Scientist: The target is a bacterial gamma-butyrobetaine hydroxylase-like N-terminal domain-containing protein: MASPSSWQPLGEFLVVVWDDGHESYYPLEELRRACPCAGCSGEPDLFGRLSVGPKPQYLPASFQIRSINPIGNYALQPTWMDNHSYGIWTFERLRAICPCQECRSS

The starting antibody Fv, numbered sequentially along each chain, is: VH: EVQLVQSGAEVKKPGSSVKVSCKASGGIFRDLGISWVRQAPGQGLEWMGGIIPLIDATNYAQKFQGRVTITADESTSTAYMELSSLRSEDTAVYYCARLGNITGKYPPSWGQGTLVTVSS VL: NFMLTQPHSVSESPGKTVTISCTRSSGSIKKHAVYWYQQRPGSAPTTVIYRNKKRPSGVPDRFSGSIDSSSNSASLTISGLKTEDEADYYCQSQGNEILTRVFGGGTKLTVL

Predicted starting complex, target first:
């Protein structure tokens, strides 16, 4: 499975270059709205039901990245300018949501 | 299957500028990464710089920093490379190319090349 | 900054196999996809290998690409060599910054 070679916010995108030569351009707003953290995406309770916290109130800063930390060899953790940092983006998840024409049409 | 068609050959005097165009078809232009690569007579391929219109990002090889300007016009699906303060050693064929894997499975595409001759 | 080093020239007889190397001076060859271009005299380059080992439609399967981490190099292998394979070959990799690209110096293949 491919892994990122580099990642960089540029303008309103996160640019990820993969070691297989693929390049992914994630619109920052869409990336933030798809955040995988428990508060944004929900967490199963003891009965398998999703428990999602209150809907976030987004600001312009919510769609700007302050920093990105790699987590081991398997994920990226962005910190947004509104200080949200709870999303752990596995490389598999990042690749699966790539918005490019090739990935969208398959 | 992105196709790249470049403007015609040019003859220039030292100290002048040249602007070469590269019209793209067969893809979504703003998603393309367009590079400019030159080849002097008998020499290898030399990367000059590139642009990604989607994010208005440009980057240049250090050798050409300050003399080259790369731009794009999304309304005409055309990229441009302008090289200023021309010298005789700038005589070369200038190619535009879609290099790397910006938006799909397709292999890199090359324009046909534009000969720029700089002579006094 | 890094360089891609190729042999200046290689030669081999028709029907034989040739391998053209492309060695990266710093950073891992595995981290950035390698591309191979064929250029005949007077013509624009054409792609024979992309993303390390993929062949464009119309490129014969006797062209293959590979990566060797231990030598930090990529290779283009052409088996069943034909006289029409006589050309210059360039490797290319993504650079360290967005958009940047680095070309090898090129290899002249002579088929004798």
């Amino acid at each position: 499975m491919a892994s990122p070679s580099s990642w960089q916010p540029l303008g309103e995108f996160l640019v990820v270059v993969w070691d297989d030569g693929h390049e992914s351009y994630y619109p920052l707003e869409e990336l933030r709205r798809a955040c995988p953290c428990a508060g944004c995406s929900g967490e199963p309770d003891l009965f398998g039901r999703l428990s999602v916290g209150p809907k976030p109130q987004y600001l312009p800063a919510s769609f700007q990245i302050r920093s990105i930390n790699p987590i081991g060899n398997y994920a990226l953790q962005p910190t947004w300018m509104d200080n949200h940092s709870y999303g752990i983006w596995t490389f598999e998840r990042l690749r699966a949501i790539c918005p490019c024409q090739e990935c969208r049409s398959s | 299957e992105v196709q790249l068609v470049q403007s015609g050959a040019e003859v220039k005097k030292p100290g002048s500028s040249v602007k070469v165009s590269c019209k793209a078809s067969g893809g979504i232009f703003r998603d393309l990464g367009i590079s400019w690569v030159r080849q002097a007579p008998g020499q290898g391929l030399e990367w000059m710089g590139g642009i990604i219109p989607l994010i208005d990002a440009t980057n240049y090889a250090q050798k050409f920093q300050g003399r080259v300007t790369i731009t794009a016009d999304e309304s005409t699906s055309t990229a441009y490379m302008e090289l200023s303060s021309l010298r005789s050693e700038d005589t070369a064929v200038y190619y535009c190319a879609r290099l790397g894997n910006i938006t799909g499975k397709y292999p890199p595409s090359w324009g046909q090349g534009t000969l720029v001759t700089v002579s006094s | 900054n890094f360089m891609l080093t190729q042999p200046h020239s290689v030669s081999e007889s028709p029907g034989k196999t040739v391998t053209i190397s492309c060695t990266r001076s710093s950073g891992s060859i595995k981290k950035h996809a390698v591309y191979w271009y064929q250029q005949r005299p007077g013509s624009a380059p054409t792609t024979v290998i992309y993303r390390n080992k993929k062949r464009p439609s119309g490129v014969p399967d006797r062209f293959s690409g590979s990566i060797d981490s231990s030598s930090n190099s990529a290779s283009l292998t052409i088996s069943g060599l034909k006289t029409e394979d006589e050309a210059d070959y360039y490797c290319q990799s993504q650079g360290n910054e967005i958009l940047t690209r680095v070309f090898g110096g090129g290899t002249k293949l002579t088929v004798l």

Colleague: Every structure and outcome here comes from computed predictions, not measurements.

Scientist: Does combining the heavy-chain mutations H:N101D and H:G104N gain or lose affinity?

Colleague: It gains predicted affinity and becomes the parent. In CDR-H3, H:Gly104 only grazes target Glu102, whereas H:Asn104 hydrogen-bonds to target His22 and the Glu23 backbone, packing against both, plus Cys100 and Glu102. H:Asp101 gives up packing on target Gly21, so the new asparagine seems the likelier contributor.

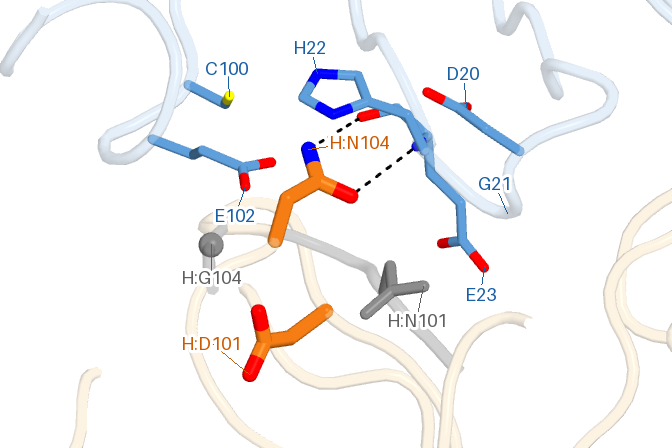
H:G104N and H:N101D near target His22, Glu23 and Glu102, with old side chains gray, new ones orange and target residues blue. Here and below, any dashes link polar atoms that lie close in one sampled model; a bond that most other predictions lack is treated as absent in the text.

Scientist: Do the light-chain mutations L:K31R, L:A33H and L:I98T reduce affinity?

Colleague: Yes, predicted affinity falls sharply. The parent's L:Ile98 rests against target Leu10, Val15 and Val17, a greasy patch that may suit threonine poorly. The variant cannot be placed reliably, so the cause stays uncertain.

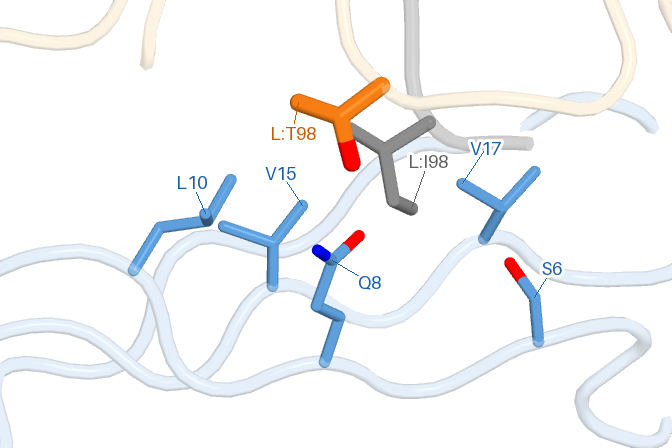
L:I98T near target Leu10, Val15 and Val17.

Scientist: What is the expected outcome of H:I102K with L:E97D?

Colleague: Likely improved, and both carry forward. H:Lys102 lies against target Tyr25 as isoleucine does, presumably using its hydrocarbon stem. L:Asp97 brushes target Ser6, Gln8 and Val17, where glutamate has no stable contact. New hydrogen bonds, from the H:Asp101 and L:Asn96 backbones to target Glu23 and Ser6 respectively, may explain the gain.

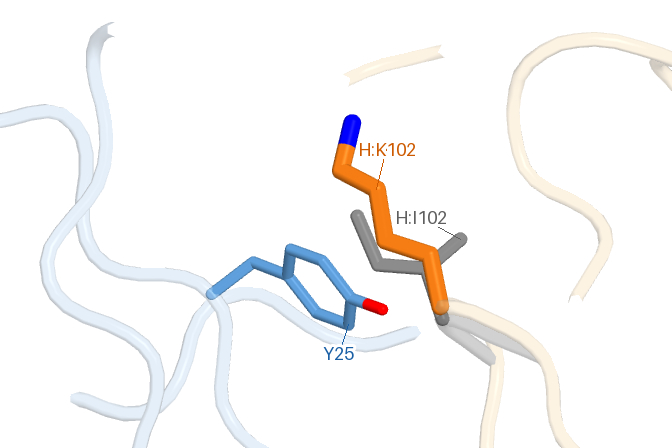
H:I102K beside target Tyr25.

Scientist: Is the step with H:I55V, H:K102I and H:N104G enhancing, neutral or detrimental?

Colleague: Detrimental, as modelled. H:Val55 and H:Ile102 keep their packing partners, but H:Gly104 has no side chain to bridge target His22 and Glu102, which probably accounts for the loss.

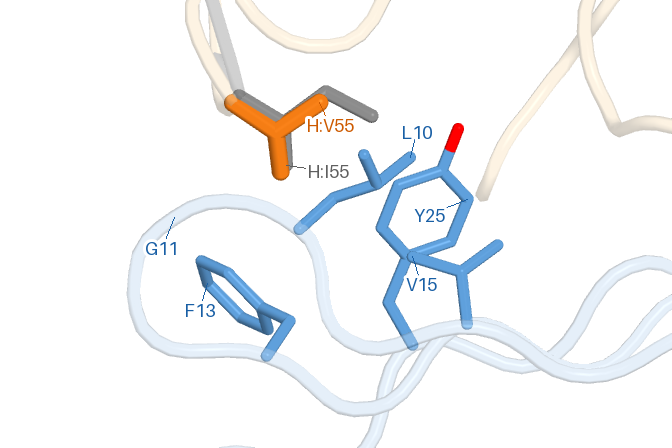
H:I55V near target Leu10, Phe13 and Tyr25.

Scientist: Do H:D101R, H:T103N and L:D97I improve binding?

Colleague: No, predicted binding is far worse. H:Arg101 reaches target His22, Tyr25 and Cys100, but the antibody shifts. H:Asn103 lacks threonine's backbone bonds to target Gln101 and Glu102, L:Ile97 makes no lasting contact, and H:Leu54 leaves target Phe13 and Tyr25. The new contacts apparently cannot repay those losses.

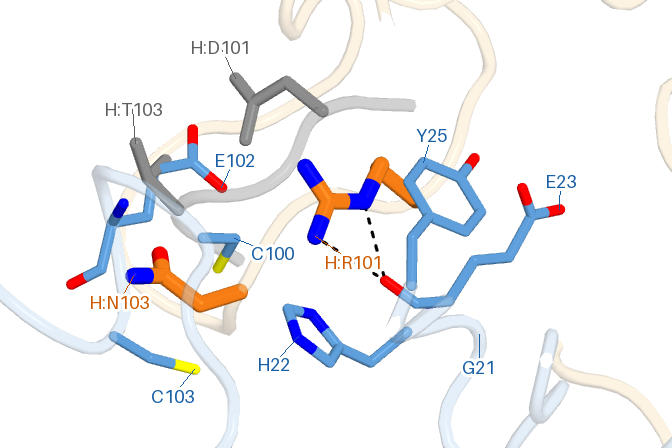
H:D101R and H:T103N near target Glu23, Tyr25 and Glu102, with the old binder overlaid on the new pose.

Scientist: Does H:L54V with L:Q94R gain or lose affinity?

Colleague: Neither; predicted affinity is about level, so the parent stays. H:Val54 still meets target Phe13 and Tyr25, and L:Arg94 turns a hydrogen bond with target Glu23 into a salt bridge. Losses elsewhere, including H:Thr103's backbone bond to target Glu102, may offset that.

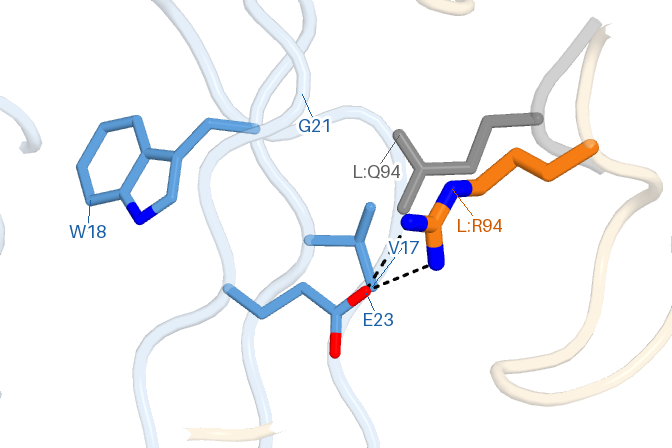
L:Q94R near target Val17, Gly21 and Glu23.

Scientist: Do H:K102P and H:N104H reduce affinity?

Colleague: Yes, the expected drop is large, with no trustworthy pose to inspect. Proline restricts the backbone, and histidine may be too bulky for asparagine's niche beside target His22; either could upset CDR-H3.

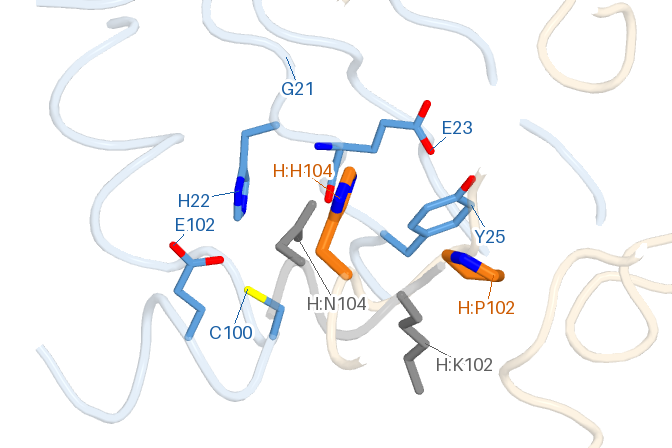
H:N104H and H:K102P near target His22, Tyr25 and Glu102.

Scientist: How should H:D101V with L:Q94Y compare with the parent?

Colleague: Binding is predicted to be greatly impaired. H:Val101 keeps the backbone bond to target Glu23, and L:Tyr94 adds a hydrogen bond to the target's Gly21 backbone. However, H:Asn104 stops packing on target Cys100 and Glu102, and H:Thr103 loses its bond to the latter, suggesting that CDR-H3 sits less well.

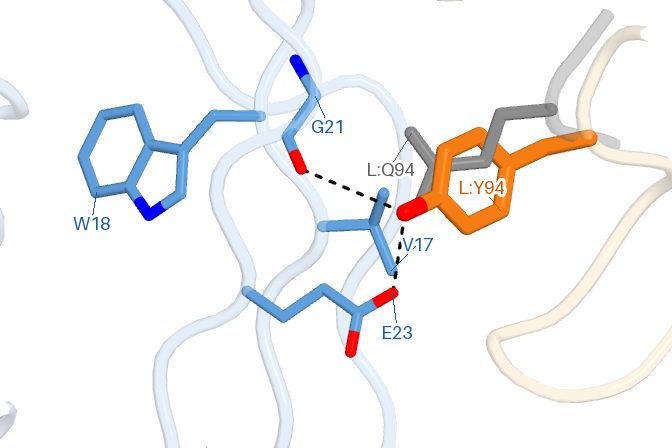
L:Q94Y near target Val17, Gly21 and Glu23.

Scientist: How would you classify L:Y35F with L:R51Y?

Colleague: Strongly detrimental in the prediction. L:Arg51 hydrogen-bonds to target His22 and the Asp20 backbone and pairs with Glu102; L:Tyr51 retains only the packing on target Gly21. L:Phe35 loses a faint contact with that glycine, and CDR-H3 loosens too. Which loss matters most is unclear.

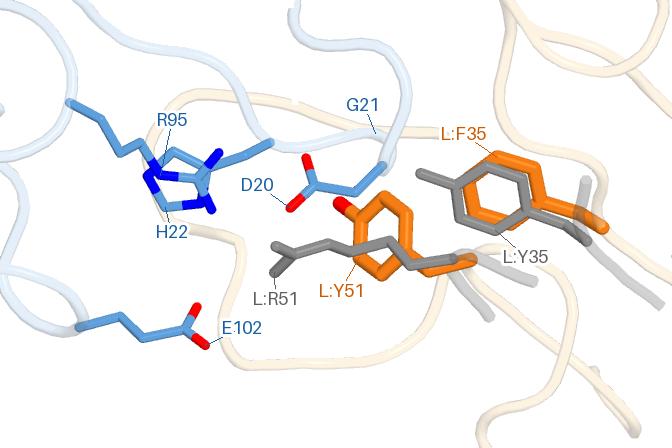
L:R51Y and L:Y35F near target Asp20, Gly21, His22 and Glu102.

Scientist: Do H:L54I and H:N104G improve binding?

Colleague: No, modelled binding worsens. H:Ile54 preserves the packing on target Phe13 and Tyr25, while H:Gly104 forfeits the hydrogen bonds to target His22 and Glu23. That again points to the asparagine.

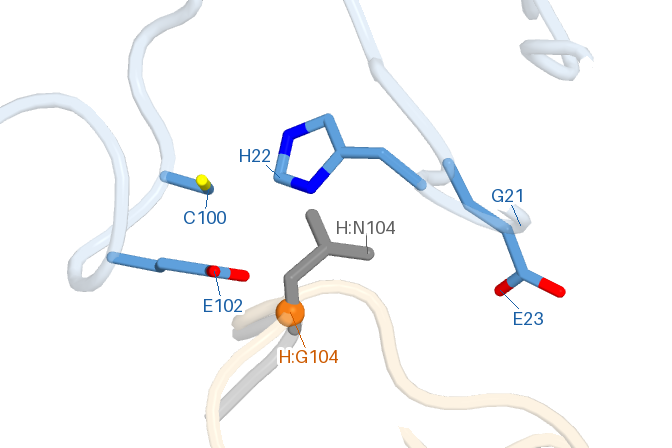
H:N104G near target His22, Glu23 and Glu102.

Scientist: Does the step with H:I55V, L:R51K and L:Q94R gain or lose affinity?

Colleague: It gains predicted affinity, giving a new parent. L:Arg94 forms a salt bridge with target Glu23 and now also hydrogen-bonds to the Gly21 backbone. H:Val55 still covers target Leu10, Phe13 and Tyr25. L:Lys51 sheds arginine's polar contacts, so those seem dispensable, but also escapes possible repulsion from target Arg95. No single mutation can take the credit.

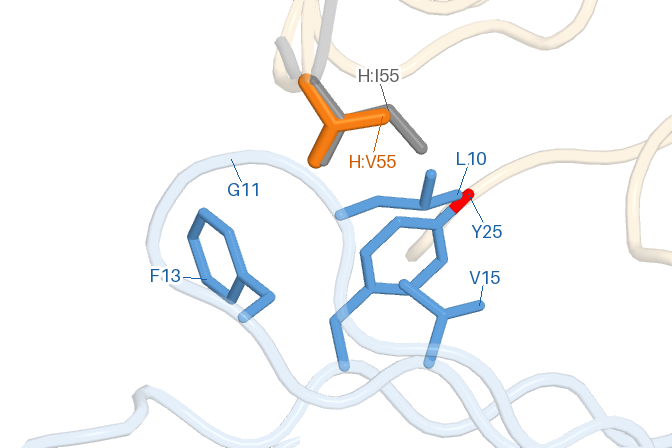
H:I55V near target Leu10, Phe13 and Tyr25.

Scientist: Do H:L54V and H:N104Y reduce affinity?

Colleague: Yes, computed affinity drops steeply. H:Val54 keeps its aromatic partners, but H:Tyr104 has no consistent contact with the target. Its ring probably cannot fit where asparagine nestles between target His22 and Glu102.

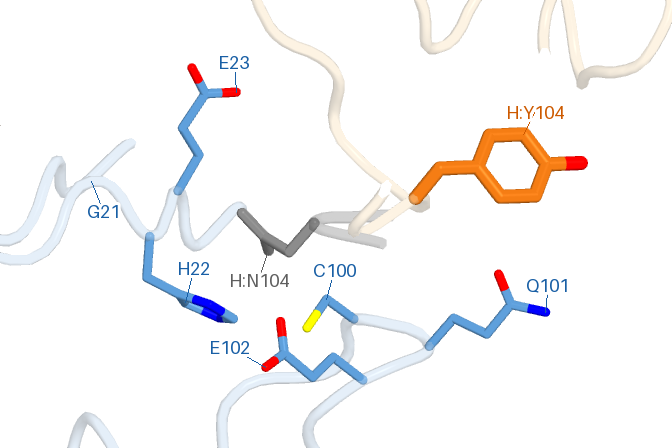
H:N104Y near target His22, Cys100 and Glu102.

Scientist: What do you expect from L:H32R with L:A33N?

Colleague: Predicted binding is much weaker. Both positions go from glancing contacts to hydrogen bonds, L:Arg32 with the backbone of target Ser5 and L:Asn33 with that of Gly21. Yet H:Thr103 loses its bond to target Glu102, and H:Lys105 its packing on target Gln101 and Glu102. Gains in CDR-L1 may come at CDR-H3's expense.

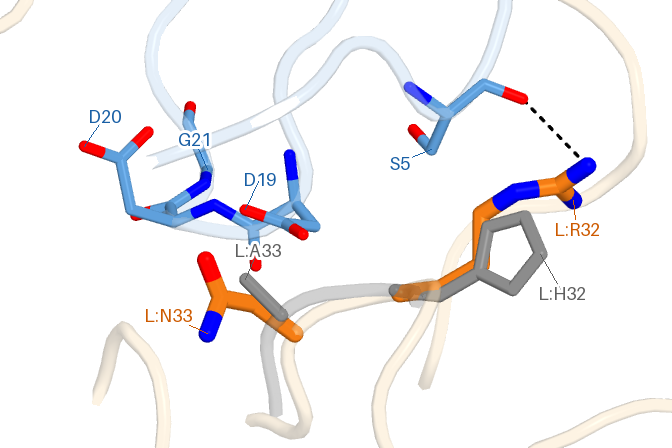
L:A33N and L:H32R near target Ser5, Asp20 and Gly21.

Scientist: Is H:G100P with L:D97S enhancing, neutral or detrimental?

Colleague: Detrimental, by prediction. H:Pro100 skims target Glu23 as glycine does, and L:Ser97 loses aspartate's light contacts. The H:Asp101 backbone bond and H:Lys105 packing disappear, perhaps because proline constrains the loop.

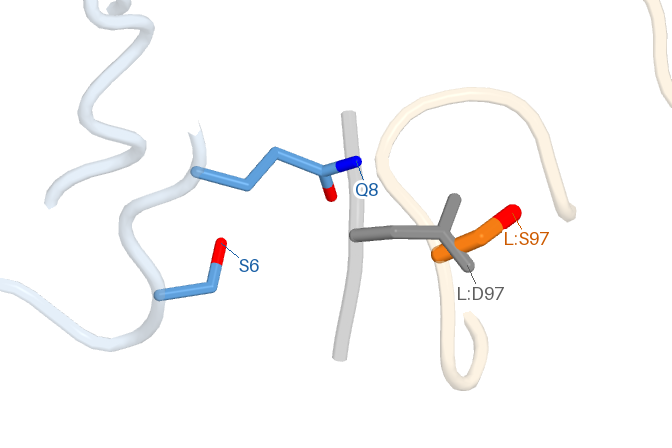
L:D97S near target Ser6 and Gln8.

Scientist: Do H:L54Q and H:G100V improve binding?

Colleague: No, it is expected to weaken. Polar H:Gln54 holds target Phe13 but releases Tyr25, and H:Val100 adds little contact. Salt bridges from L:Lys54 to target Glu102 and L:Arg101 to target Glu23 also vanish, which may contribute.

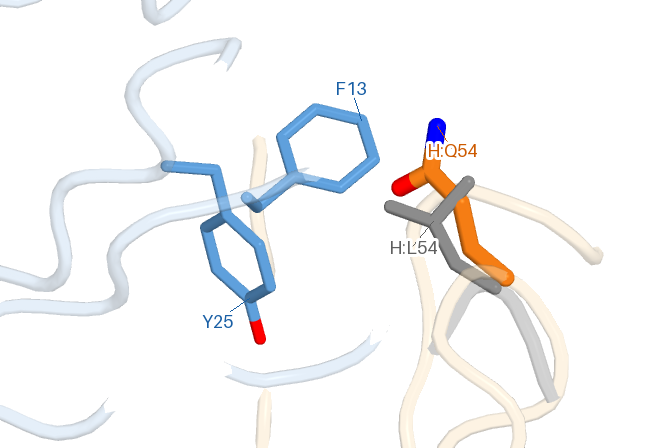
H:L54Q beside target Phe13 and Tyr25.

Scientist: Does H:V55I with H:N104G gain or lose affinity?

Colleague: It loses predicted affinity. H:Ile55 covers the same patch as valine, but H:Gly104 gives up asparagine's network, and H:Lys105 comes away from target Gln101 and Glu102. Every step restoring this glycine fares worse, though none tests it alone.

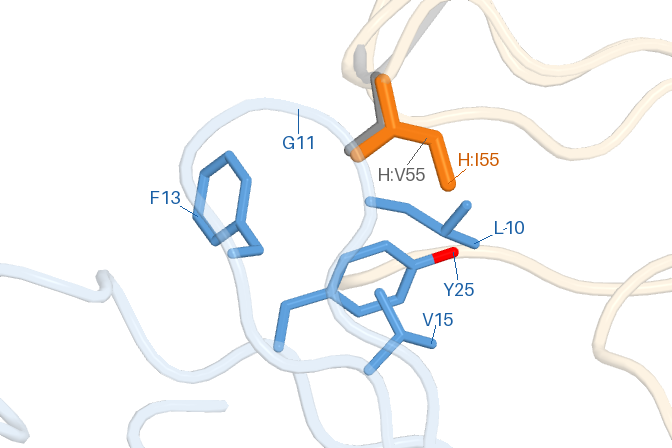
H:V55I near target Leu10, Phe13 and Tyr25.

Scientist: Which design is best overall?

Colleague: The one carrying H:I55V, H:N101D, H:I102K, H:G104N, L:R51K, L:Q94R and L:E97D. Its interface is confidently modelled, and it is predicted to bind far better than the start: VH: EVQLVQSGAEVKKPGSSVKVSCKASGGIFRDLGISWVRQAPGQGLEWMGGIIPLVDATNYAQKFQGRVTITADESTSTAYMELSSLRSEDTAVYYCARLGDKTNKYPPSWGQGTLVTVSS VL: NFMLTQPHSVSESPGKTVTISCTRSSGSIKKHAVYWYQQRPGSAPTTVIYKNKKRPSGVPDRFSGSIDSSSNSASLTISGLKTEDEADYYCQSRGNDILTRVFGGGTKLTVL

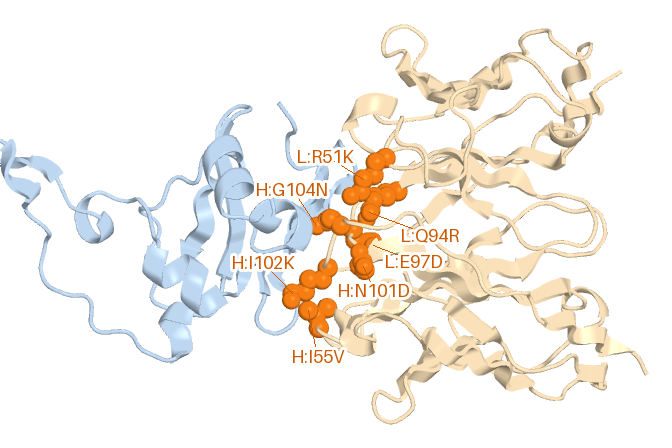
The whole final complex, target pale blue and binder pale orange, with side chains that differ from the start as orange spheres.

Scientist: So what does this target want from a binder?

Colleague: The predictions favor a CDR-H3 that links the target's His22 and Glu23 to its Cys100–Glu102 stretch, with compact, polar H:Asn104 supported by H:Thr103's backbone and H:Lys105's packing. They favor aliphatic side chains like H:Leu54 and H:Val55 over target Phe13 and Tyr25, hydrophobic L:Ile98 on target Val15 and Val17, and positive L:Arg94 and L:Arg101 around target Glu23.

They disfavor designs with glycine or a ring replacing H:Asn104, proline at H:Gly100 or H:Lys102, or tyrosine at L:Lys51 or L:Arg94, although each appears only alongside other mutations. They also warn against adding local contacts at the cost of CDR-H3's hold on the target.